# Side-chain choices in a minibinder against carbon monoxide dehydrogenase

Target, a carbon monoxide dehydrogenase sequence from Bacillales, possibly a single domain: MIIENKFEVIAKQEDVWAFLMDTQTLAGCLPGCEEVNDLGDGVYQAVAVVKIAFMKLKFNLNVQITDMNPPQELLSEVDGKPMSLVGQLKVKARMNLNRVEEAATEIHYHMDMSLTGKLGSLGQSAFRSKATEMGTEFAENIRKSLELSSSAKG

Starting minibinder, 73 residues: NLAAIAARLYSQFEGIKEFFLREKAAGELTRDELVMKVIKMLEKIAKEAEKAGLEDVLEDLTMQFVDFVEENQ

Folding the sequences together gives this model.
């Protein structure tokens, strides 16, 4: 299942990149993210709580940054396990930054997501609407944080 | 009267499982369409359970639903 979006932020590309490298700030933009622990070497542990229709699911997430091309591109892989059900979430994520103006940057994200086990038996369509909603909220939270930071500097 | 509300919600859930099996046998919906339709029906039950404060019922229905769908692939 592919979740993809592009959005613009009123910030310099270098400032957007620095924001993406600030793990605690970025985690605050993820809907339902409760904890993030930096394990070093681009490895992180997190806990996320998501509600999909009537189902409230809690995931243990392992995040590995797999490649970087600063200040333009970030690749990561997420391996998630629901706490109360048998299953596995896998995400291959890509984020690209493109300068559109001196103080405006385009952010493009692409996530290849799969669910297996008991949760996977529901099919990916059951999760698509929620995944798209979370991606939109993530993008909006990033934009707000970056634009608030720009205001505070100015 | 929480027990009466819970009993009604479980009865509605049984009806939704019967709907699923009937529609699966008819073969007119894809599996994804059928699962999505049943999820929408279950959201109504979930709202009633949330309104009544029946969180244990919601957790139980989640587990039963996932097991039911897996068993009837």
């Amino acid at each position: 299942m592919i979740i993809e979006n592009k959005f613009e932020v009123i910030a310099k590309q270098e400032d957007v990149w620095a924001f993406l490298m600030d793990t605690q700030t970025l985690a605050g933009c993820l809907p339902g993210c409760e904890e993030v622990n930096d394990l070093g070497d681009g490895v992180y542990q997190a806990v996320a709580v998501v509600k999909i229709a009537f189902m409230k699911l809690k995931f243990n997430l392992n995040v590995q940054i797999t490649d970087m091309n600063p200040p333009q591109e970030l690749l990561s892989e997420v391996d998630g396990k629901p706490m109360s059900l048998v299953g596995q979430l896998k995400v291959k994520a890509r984020m690209n930054l493109n300068r559109v103006e001196e103080a405006a940057t385009e952010i493009h994200y692409h996530m290849d997501m799969s669910l297996t086990g008991k949760l996977g038996s529901l099919g990916q369509s059951a999760f698509r609407s929620k995944a798209t909603e979370m991606g939109t909220e993530f993008a909006e939270n990033i934009r707000k944080s970056l634009e608030l930071s720009s205001s505070a500097k100015g | 009267n929480l027990a009466a509300i819970a009993a009604r919600l479980y009865s509605q859930f049984e009806g939704i499982k019967e709907f699923f099996l009937r529609e699966k046998a008819a073969g007119e919906l894809t599996r994804d369409e059928l699962v999505m339709k049943v999820i929408k029906m279950l959201e109504k039950i979930a709202k009633e359970a949330e309104k009544a404060g029946l969180e244990d019922v919601l957790e139980d229905l989640t587990m039963q639903f996932v097991d039911f769908v897996e068993e009837n692939q």

The site centered on the target's hydrophobic Phe54, Met55 and Leu122, bordered by its Lys51, Lys118, Ser121 and Ser125. The binder faced it with helices 2 and 3. Binder Val35, Leu42, Ala46, Thr62, Phe65 and Val69 covered the hydrophobic center, while Glu50 and Asp67 formed salt bridges with target Lys51 and Lys118, respectively.

All structures and binding outcomes described here came from computation, not measurement. Each binder mutant was made from, and compared with, the reference, meaning the best design up to that point.

## The target helix around Leu122 and nearby Met55

Mutating arginine 31 to glutamate, in helix 2, lowered predicted affinity. Arg31 had donated a hydrogen bond to the backbone of target Ser121, and the mutant could not be placed reliably on the target. Glutamate cannot donate that bond and also reverses the charge, so either change may have mattered.

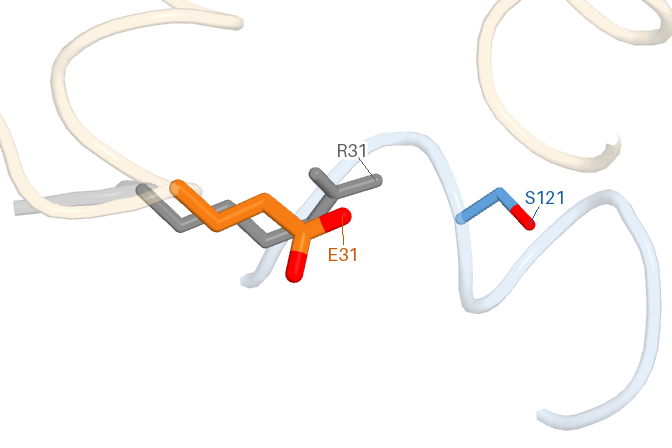
Arginine 31 to glutamate beside target Ser121, with the old side chain in gray, the new one in orange and the target in blue. The close-ups each come from a single predicted structure, whose polar contacts are dashed; the discussion ignores those that don't recur across predictions.

Valine 66 to lysine, in helix 3, was predicted to be strongly deleterious. Val66 had rested against target Lys118, and no convincing complex emerged with lysine. The mutation probably put a positive charge beside another, in otherwise largely hydrophobic surroundings.

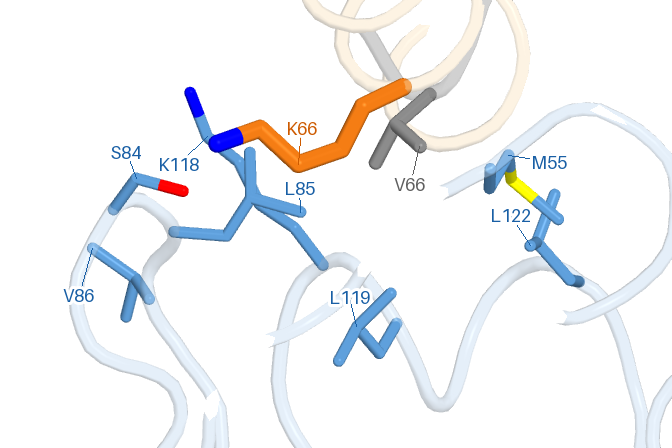
Valine 66 to lysine, overlaid on the reference pose, among target residues including Met55, Leu85, Lys118 and Leu122.

Changing threonine 62 to valine, also in helix 3, left the ranking about the same and was not kept. Thr62 had touched target Met55, and valine reached Phe54 as well. Trading a hydroxyl for a methyl group thus widened the nonpolar contact without an evident benefit.

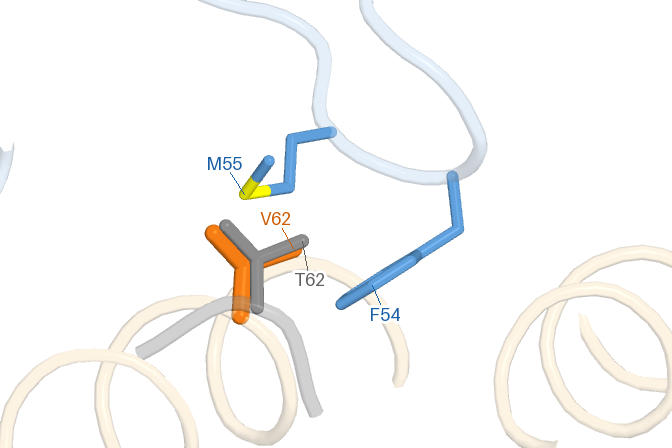
Threonine 62 to valine beside target Phe54 and Met55.

Valine 69 to alanine was predicted to be neutral, so the reference stood. Near the end of helix 3, Val69 had leaned on target Leu122, whereas alanine only grazed Ser121 and Leu122. That contact apparently contributed little in this background.

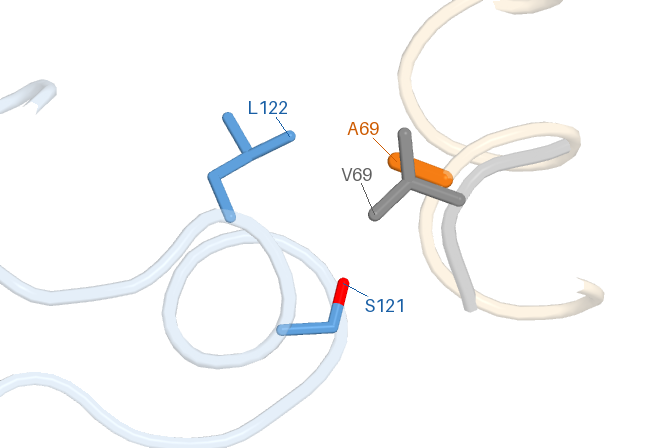
Valine 69 to alanine near target Ser121 and Leu122.

The mutant with valine 35 changed to phenylalanine ranked lower. Val35 had met target Leu122 from helix 2, and with the aromatic ring the binding arrangement became uncertain. A space that suited valine may have been too tight for phenylalanine.

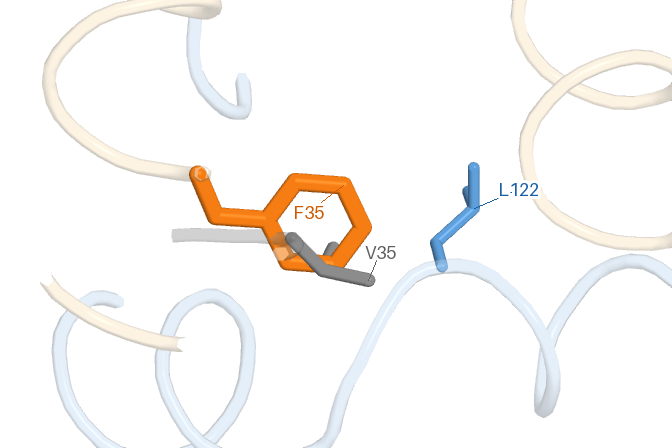
Valine 35 to phenylalanine beside target Leu122.

Arginine 31 to aspartate was inferior by the score. Like glutamate, aspartate could not donate a hydrogen bond to the backbone of target Ser121, and it gave no dependable model of the complex. The similar results from acids of different lengths suggested that negative charge was unwelcome here.

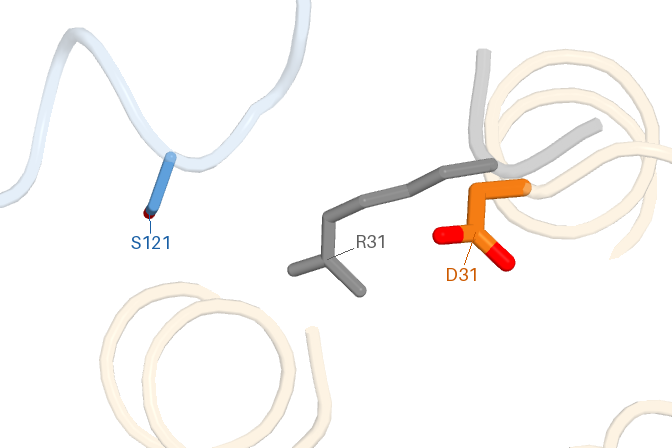
Arginine 31 to aspartate near target Ser121.

## The hydrophobic center and the Ser125 edge

With leucine 42 mutated to valine, predicted affinity was higher, and this mutant became the reference. Both side chains contacted target Phe54 from helix 2, so the shorter, beta-branched valine may simply have fitted the ring better. Binder Arg31 lost its hydrogen bond to target Ser121, suggesting that the earlier acidic mutants had suffered from more than the loss of that bond.

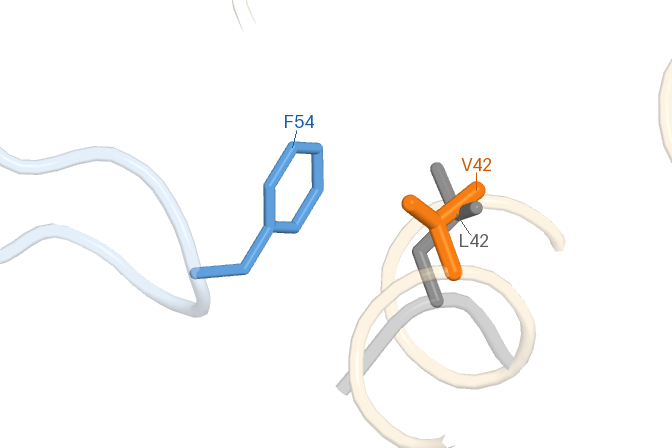
Leucine 42 to valine beside target Phe54.

Phenylalanine 65 to histidine ranked below the new reference. From helix 3, Phe65 had spanned target Phe54 and Leu122, but histidine reached only Phe54. Binder Val69 also left target Leu122, and the Glu50 salt bridge broke. New hydrogen bonds from binder Asp32 to the target backbone at Gln124 and Ser125 did not compensate, nor did contact between binder Val66 and target Leu85. The smaller, more polar ring seemed a poor match for this hydrophobic surface.

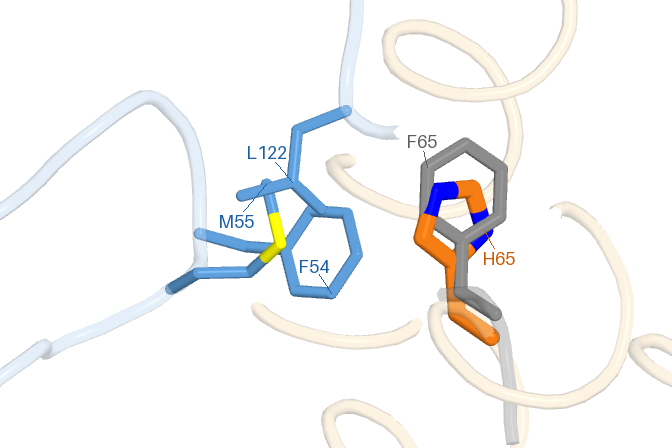
Phenylalanine 65 to histidine among target Phe54, Met55 and Leu122.

Mutating aspartate 32 to glutamine made little difference to predicted affinity, and aspartate was retained. In helix 2, Asp32 had formed a hydrogen bond with target Ser125, while glutamine merely lay against that serine. Either the bond was worth little, as is common where water competes, or the new packing offset its loss.

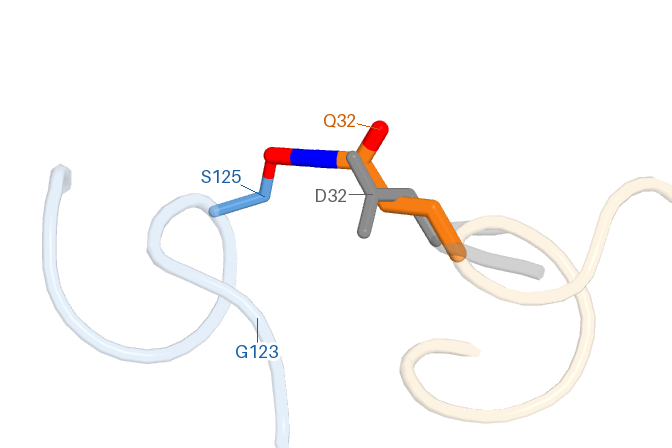
Aspartate 32 to glutamine near target Gly123 and Ser125.

Glutamate 43 to isoleucine, in helix 2, was predicted to be deleterious. Both residues touched target Ala53 and Phe54, so the contacts did not explain the result. Glutamate's charge or flexibility may have suited the edge of this target loop better.

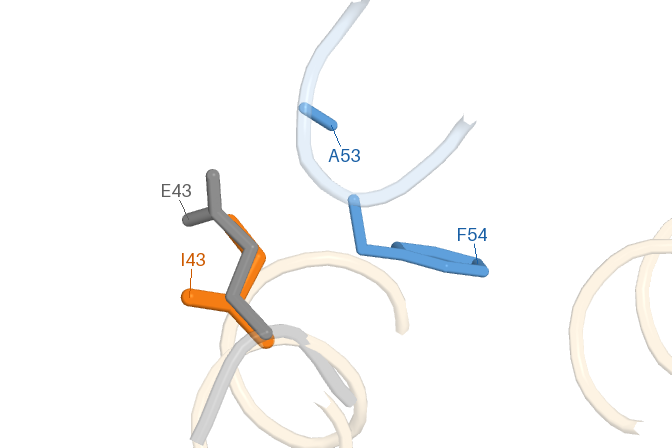
Glutamate 43 to isoleucine beside target Ala53 and Phe54.

Valine 66 to isoleucine ranked higher and was carried forward alongside Val42. Where valine had contacted target Lys118, isoleucine also reached Met55 and Leu85. Elsewhere, binder Met63, Phe65 and Gln73 gained contacts with target Ser84, Met55 and Ser121, respectively. The extra carbon probably filled spare hydrophobic space, a reading consistent with the poor result for lysine here.

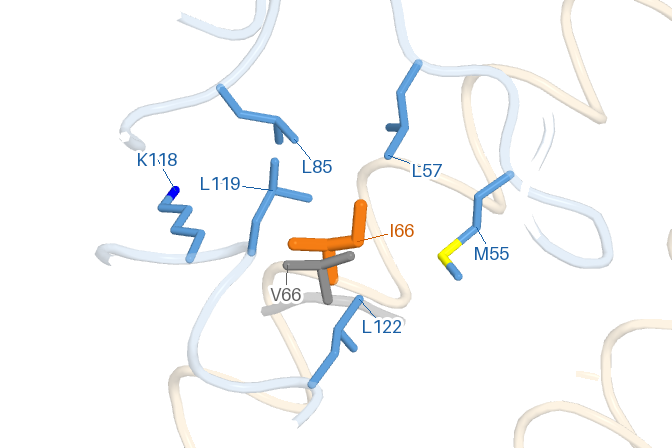
Valine 66 to isoleucine among target residues including Met55, Leu85, Lys118 and Leu122.

Changing valine 42 to isoleucine gave a mutant that was superior by the score, and it became the reference. Residue 42 still met target Phe54, but its neighbors rearranged. Binder Ile39 moved from target Phe54 to Met55, binder Leu61 engaged Phe54, and binder Ile66 reached target Leu122, while binder Ala46 and Gln73 lost their contacts. Isoleucine is the same size as leucine but branches like valine, so shape appeared to matter more than bulk.

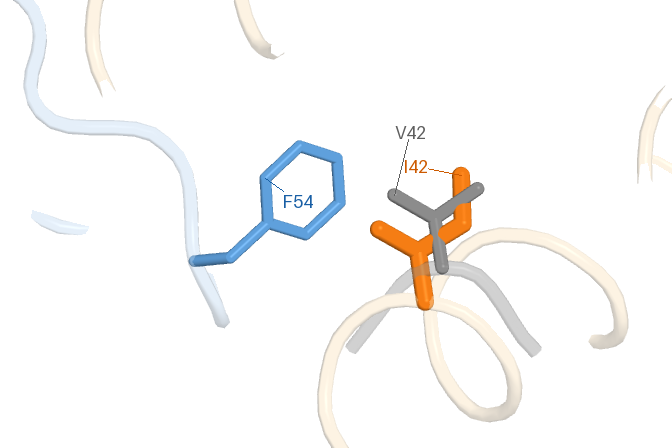
Valine 42 to isoleucine beside target Phe54.

## Around target Phe54, Lys56 and Ser84

Predicted affinity fell when leucine 61 was mutated to isoleucine. Leu61 had reached target Phe54 from helix 3, but isoleucine made no lasting target contact. Binder Ile39, Glu43 and Ala46 settled onto Phe54, while Ile39 left target Met55 and binder Ile66 left target Leu122. Branching closer to the backbone probably cost the reach needed at this position.

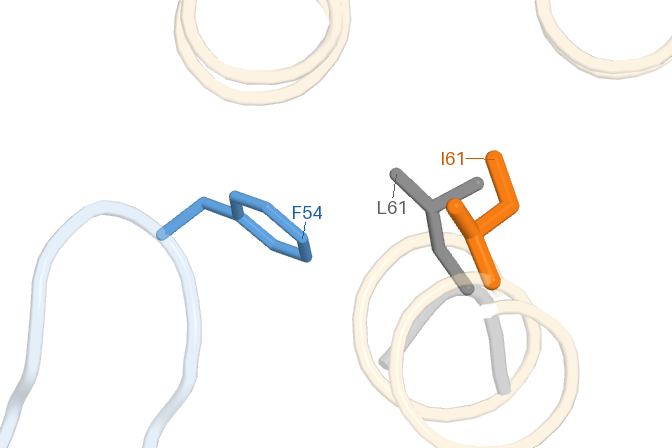
Leucine 61 to isoleucine near target Phe54.

Glutamate 59 to methionine ranked about level with the reference and was not adopted. This helix 3 glutamate had only brushed target Ser84, and methionine made similarly faint contact with target Lys56 and Ser84. The position seemed too peripheral for a hydrophobic side chain to bury much surface.

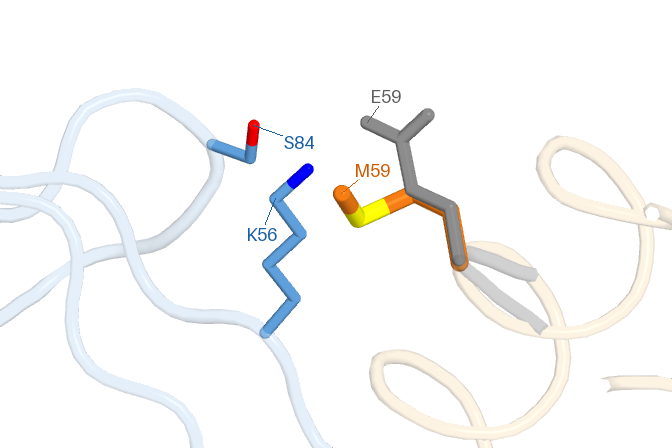
Glutamate 59 to methionine near target Lys56 and Ser84.

The mutation of glutamate 55 to leucine, early in helix 3, gave much lower predicted affinity. Binder Glu55 had scarcely touched target Lys56, and leucine found no consistent partner. The Glu50 salt bridge disappeared, binder Ile39 left target Met55, and binder Ala46 and Thr62 replaced Leu61 against target Phe54. So slight a direct contact hardly explained the penalty, which may have reflected lost attraction to nearby target lysines or a shifted helix.

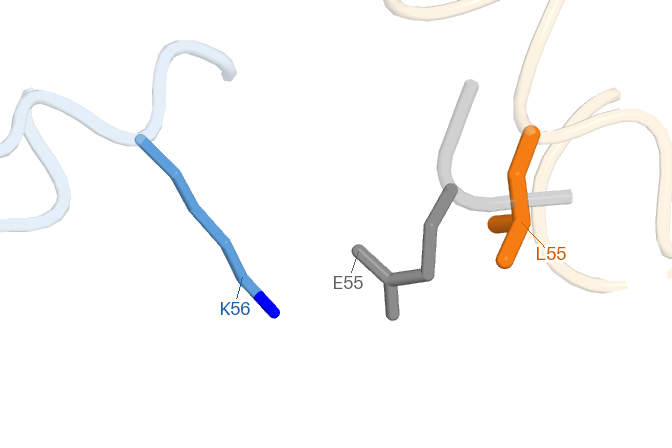
Glutamate 55 to leucine near target Lys56.

Isoleucine 39 to glutamine was far inferior by the score. From the middle of helix 2, Ile39 had pressed against target Met55, and the mutant had no well-defined predicted placement. Burying an amide in this hydrophobic region would probably leave its hydrogen-bonding groups unsatisfied.

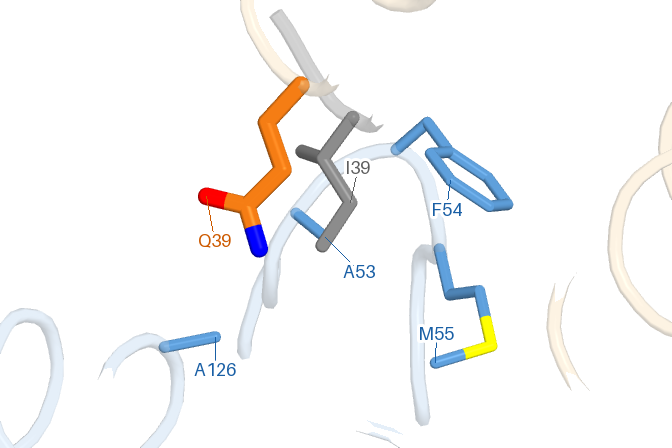
Isoleucine 39 to glutamine among target Ala53, Phe54, Met55 and Ala126.

Glutamate 43 to arginine ranked far lower. Arginine preserved the contact with target Ala53, while binder Ile66 gained target Leu119 and binder Ile39 lost target Met55. These modest shifts did not readily account for the drop. Because isoleucine had also been unfavorable here, the negative charge may have been useful near a lysine-bearing stretch of the target.

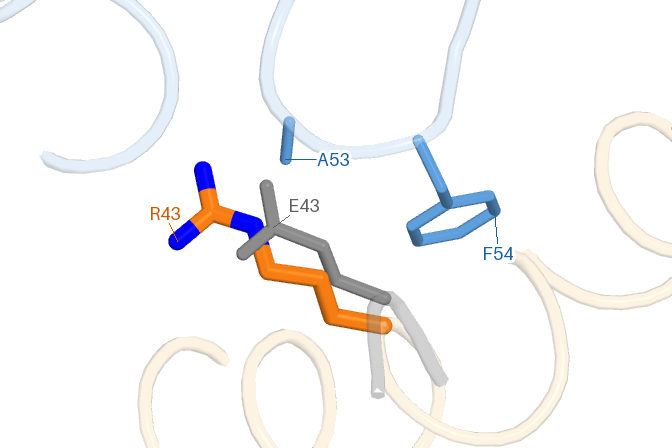
Glutamate 43 to arginine beside target Ala53 and Phe54.

Threonine 62 to valine, now made alongside Ile42 and Ile66, was predicted to be strongly deleterious. As before, valine contacted target Phe54 in addition to Met55. This time binder Leu61 lost Phe54, binder Ile39 switched from Met55 to Phe54, and binder Met63 left target Ser84. A previously neutral mutation thus seemed to disturb the rearranged packing, illustrating how a substitution's effect can depend on its neighbors.

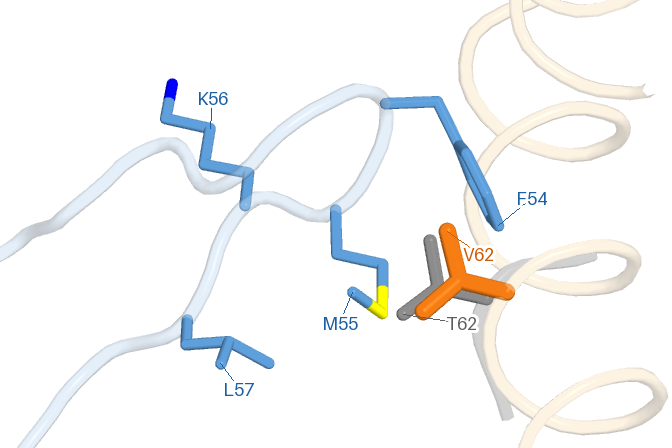
Threonine 62 to valine beside target Phe54, Met55, Lys56 and Leu57.

Shortening glutamate 59 to aspartate left predicted affinity essentially unchanged, and the reference stayed. Aspartate gave up the faint contact with target Ser84, and binder Met63 withdrew from target Ser84 and Leu85. Together with the methionine result, this suggested a tolerant position at the rim.

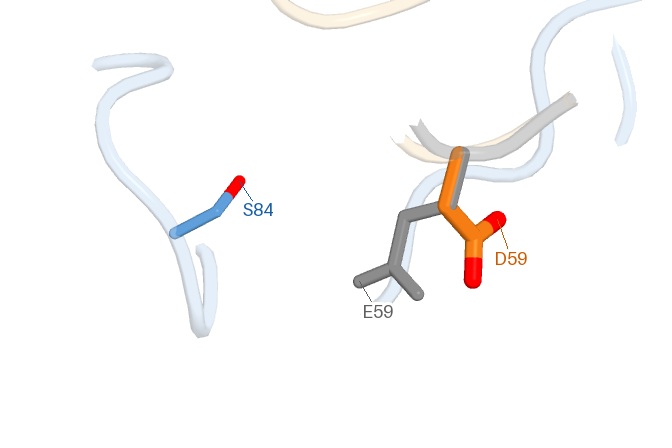
Glutamate 59 to aspartate near target Ser84.

## The interface as a whole

The best design carried leucine 42 to isoleucine and valine 66 to isoleucine, and it ranked far higher than the start.

Its sequence was: NLAAIAARLYSQFEGIKEFFLREKAAGELTRDELVMKVIKMIEKIAKEAEKAGLEDVLEDLTMQFIDFVEENQ

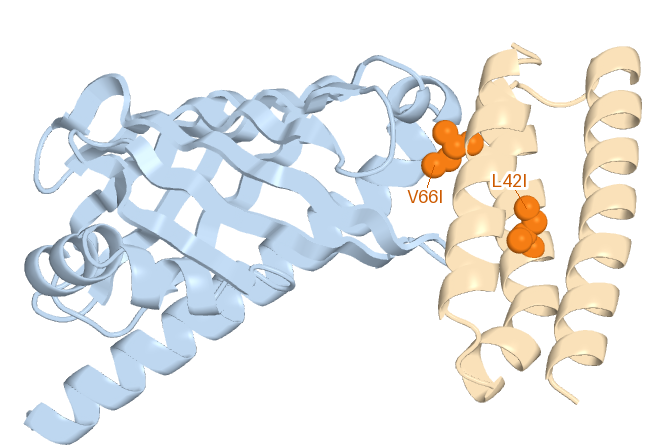
The final complex, with the target in pale blue, the binder in pale orange and the side chains that differ from the start as orange spheres.

The predictions favored closely fitted hydrophobic side chains over target Phe54, Met55 and Leu122. On the binder, that meant isoleucine at 39, 42 and 66, leucine at 61, phenylalanine at 65 and a compact valine at 35, with threonine preferred at 62 once Ile42 and Ile66 were present. Around this center, they favored keeping binder Arg31, Glu43 and Glu55. The salt bridges from binder Glu50 and Asp67 to target Lys51 and Lys118 persisted, although neither position was mutated. Binder positions 32, 59 and 69 tolerated the substitutions tried.

The predictions argued against an acid at binder position 31, a bulky ring at 35, polar or charged groups at 39, 65 or 66, and removal of the negative charge at 43 or 55. They also called for care with swaps of similar size, since isoleucine was favored over leucine at 42 but disfavored at 61, against the same target Phe54.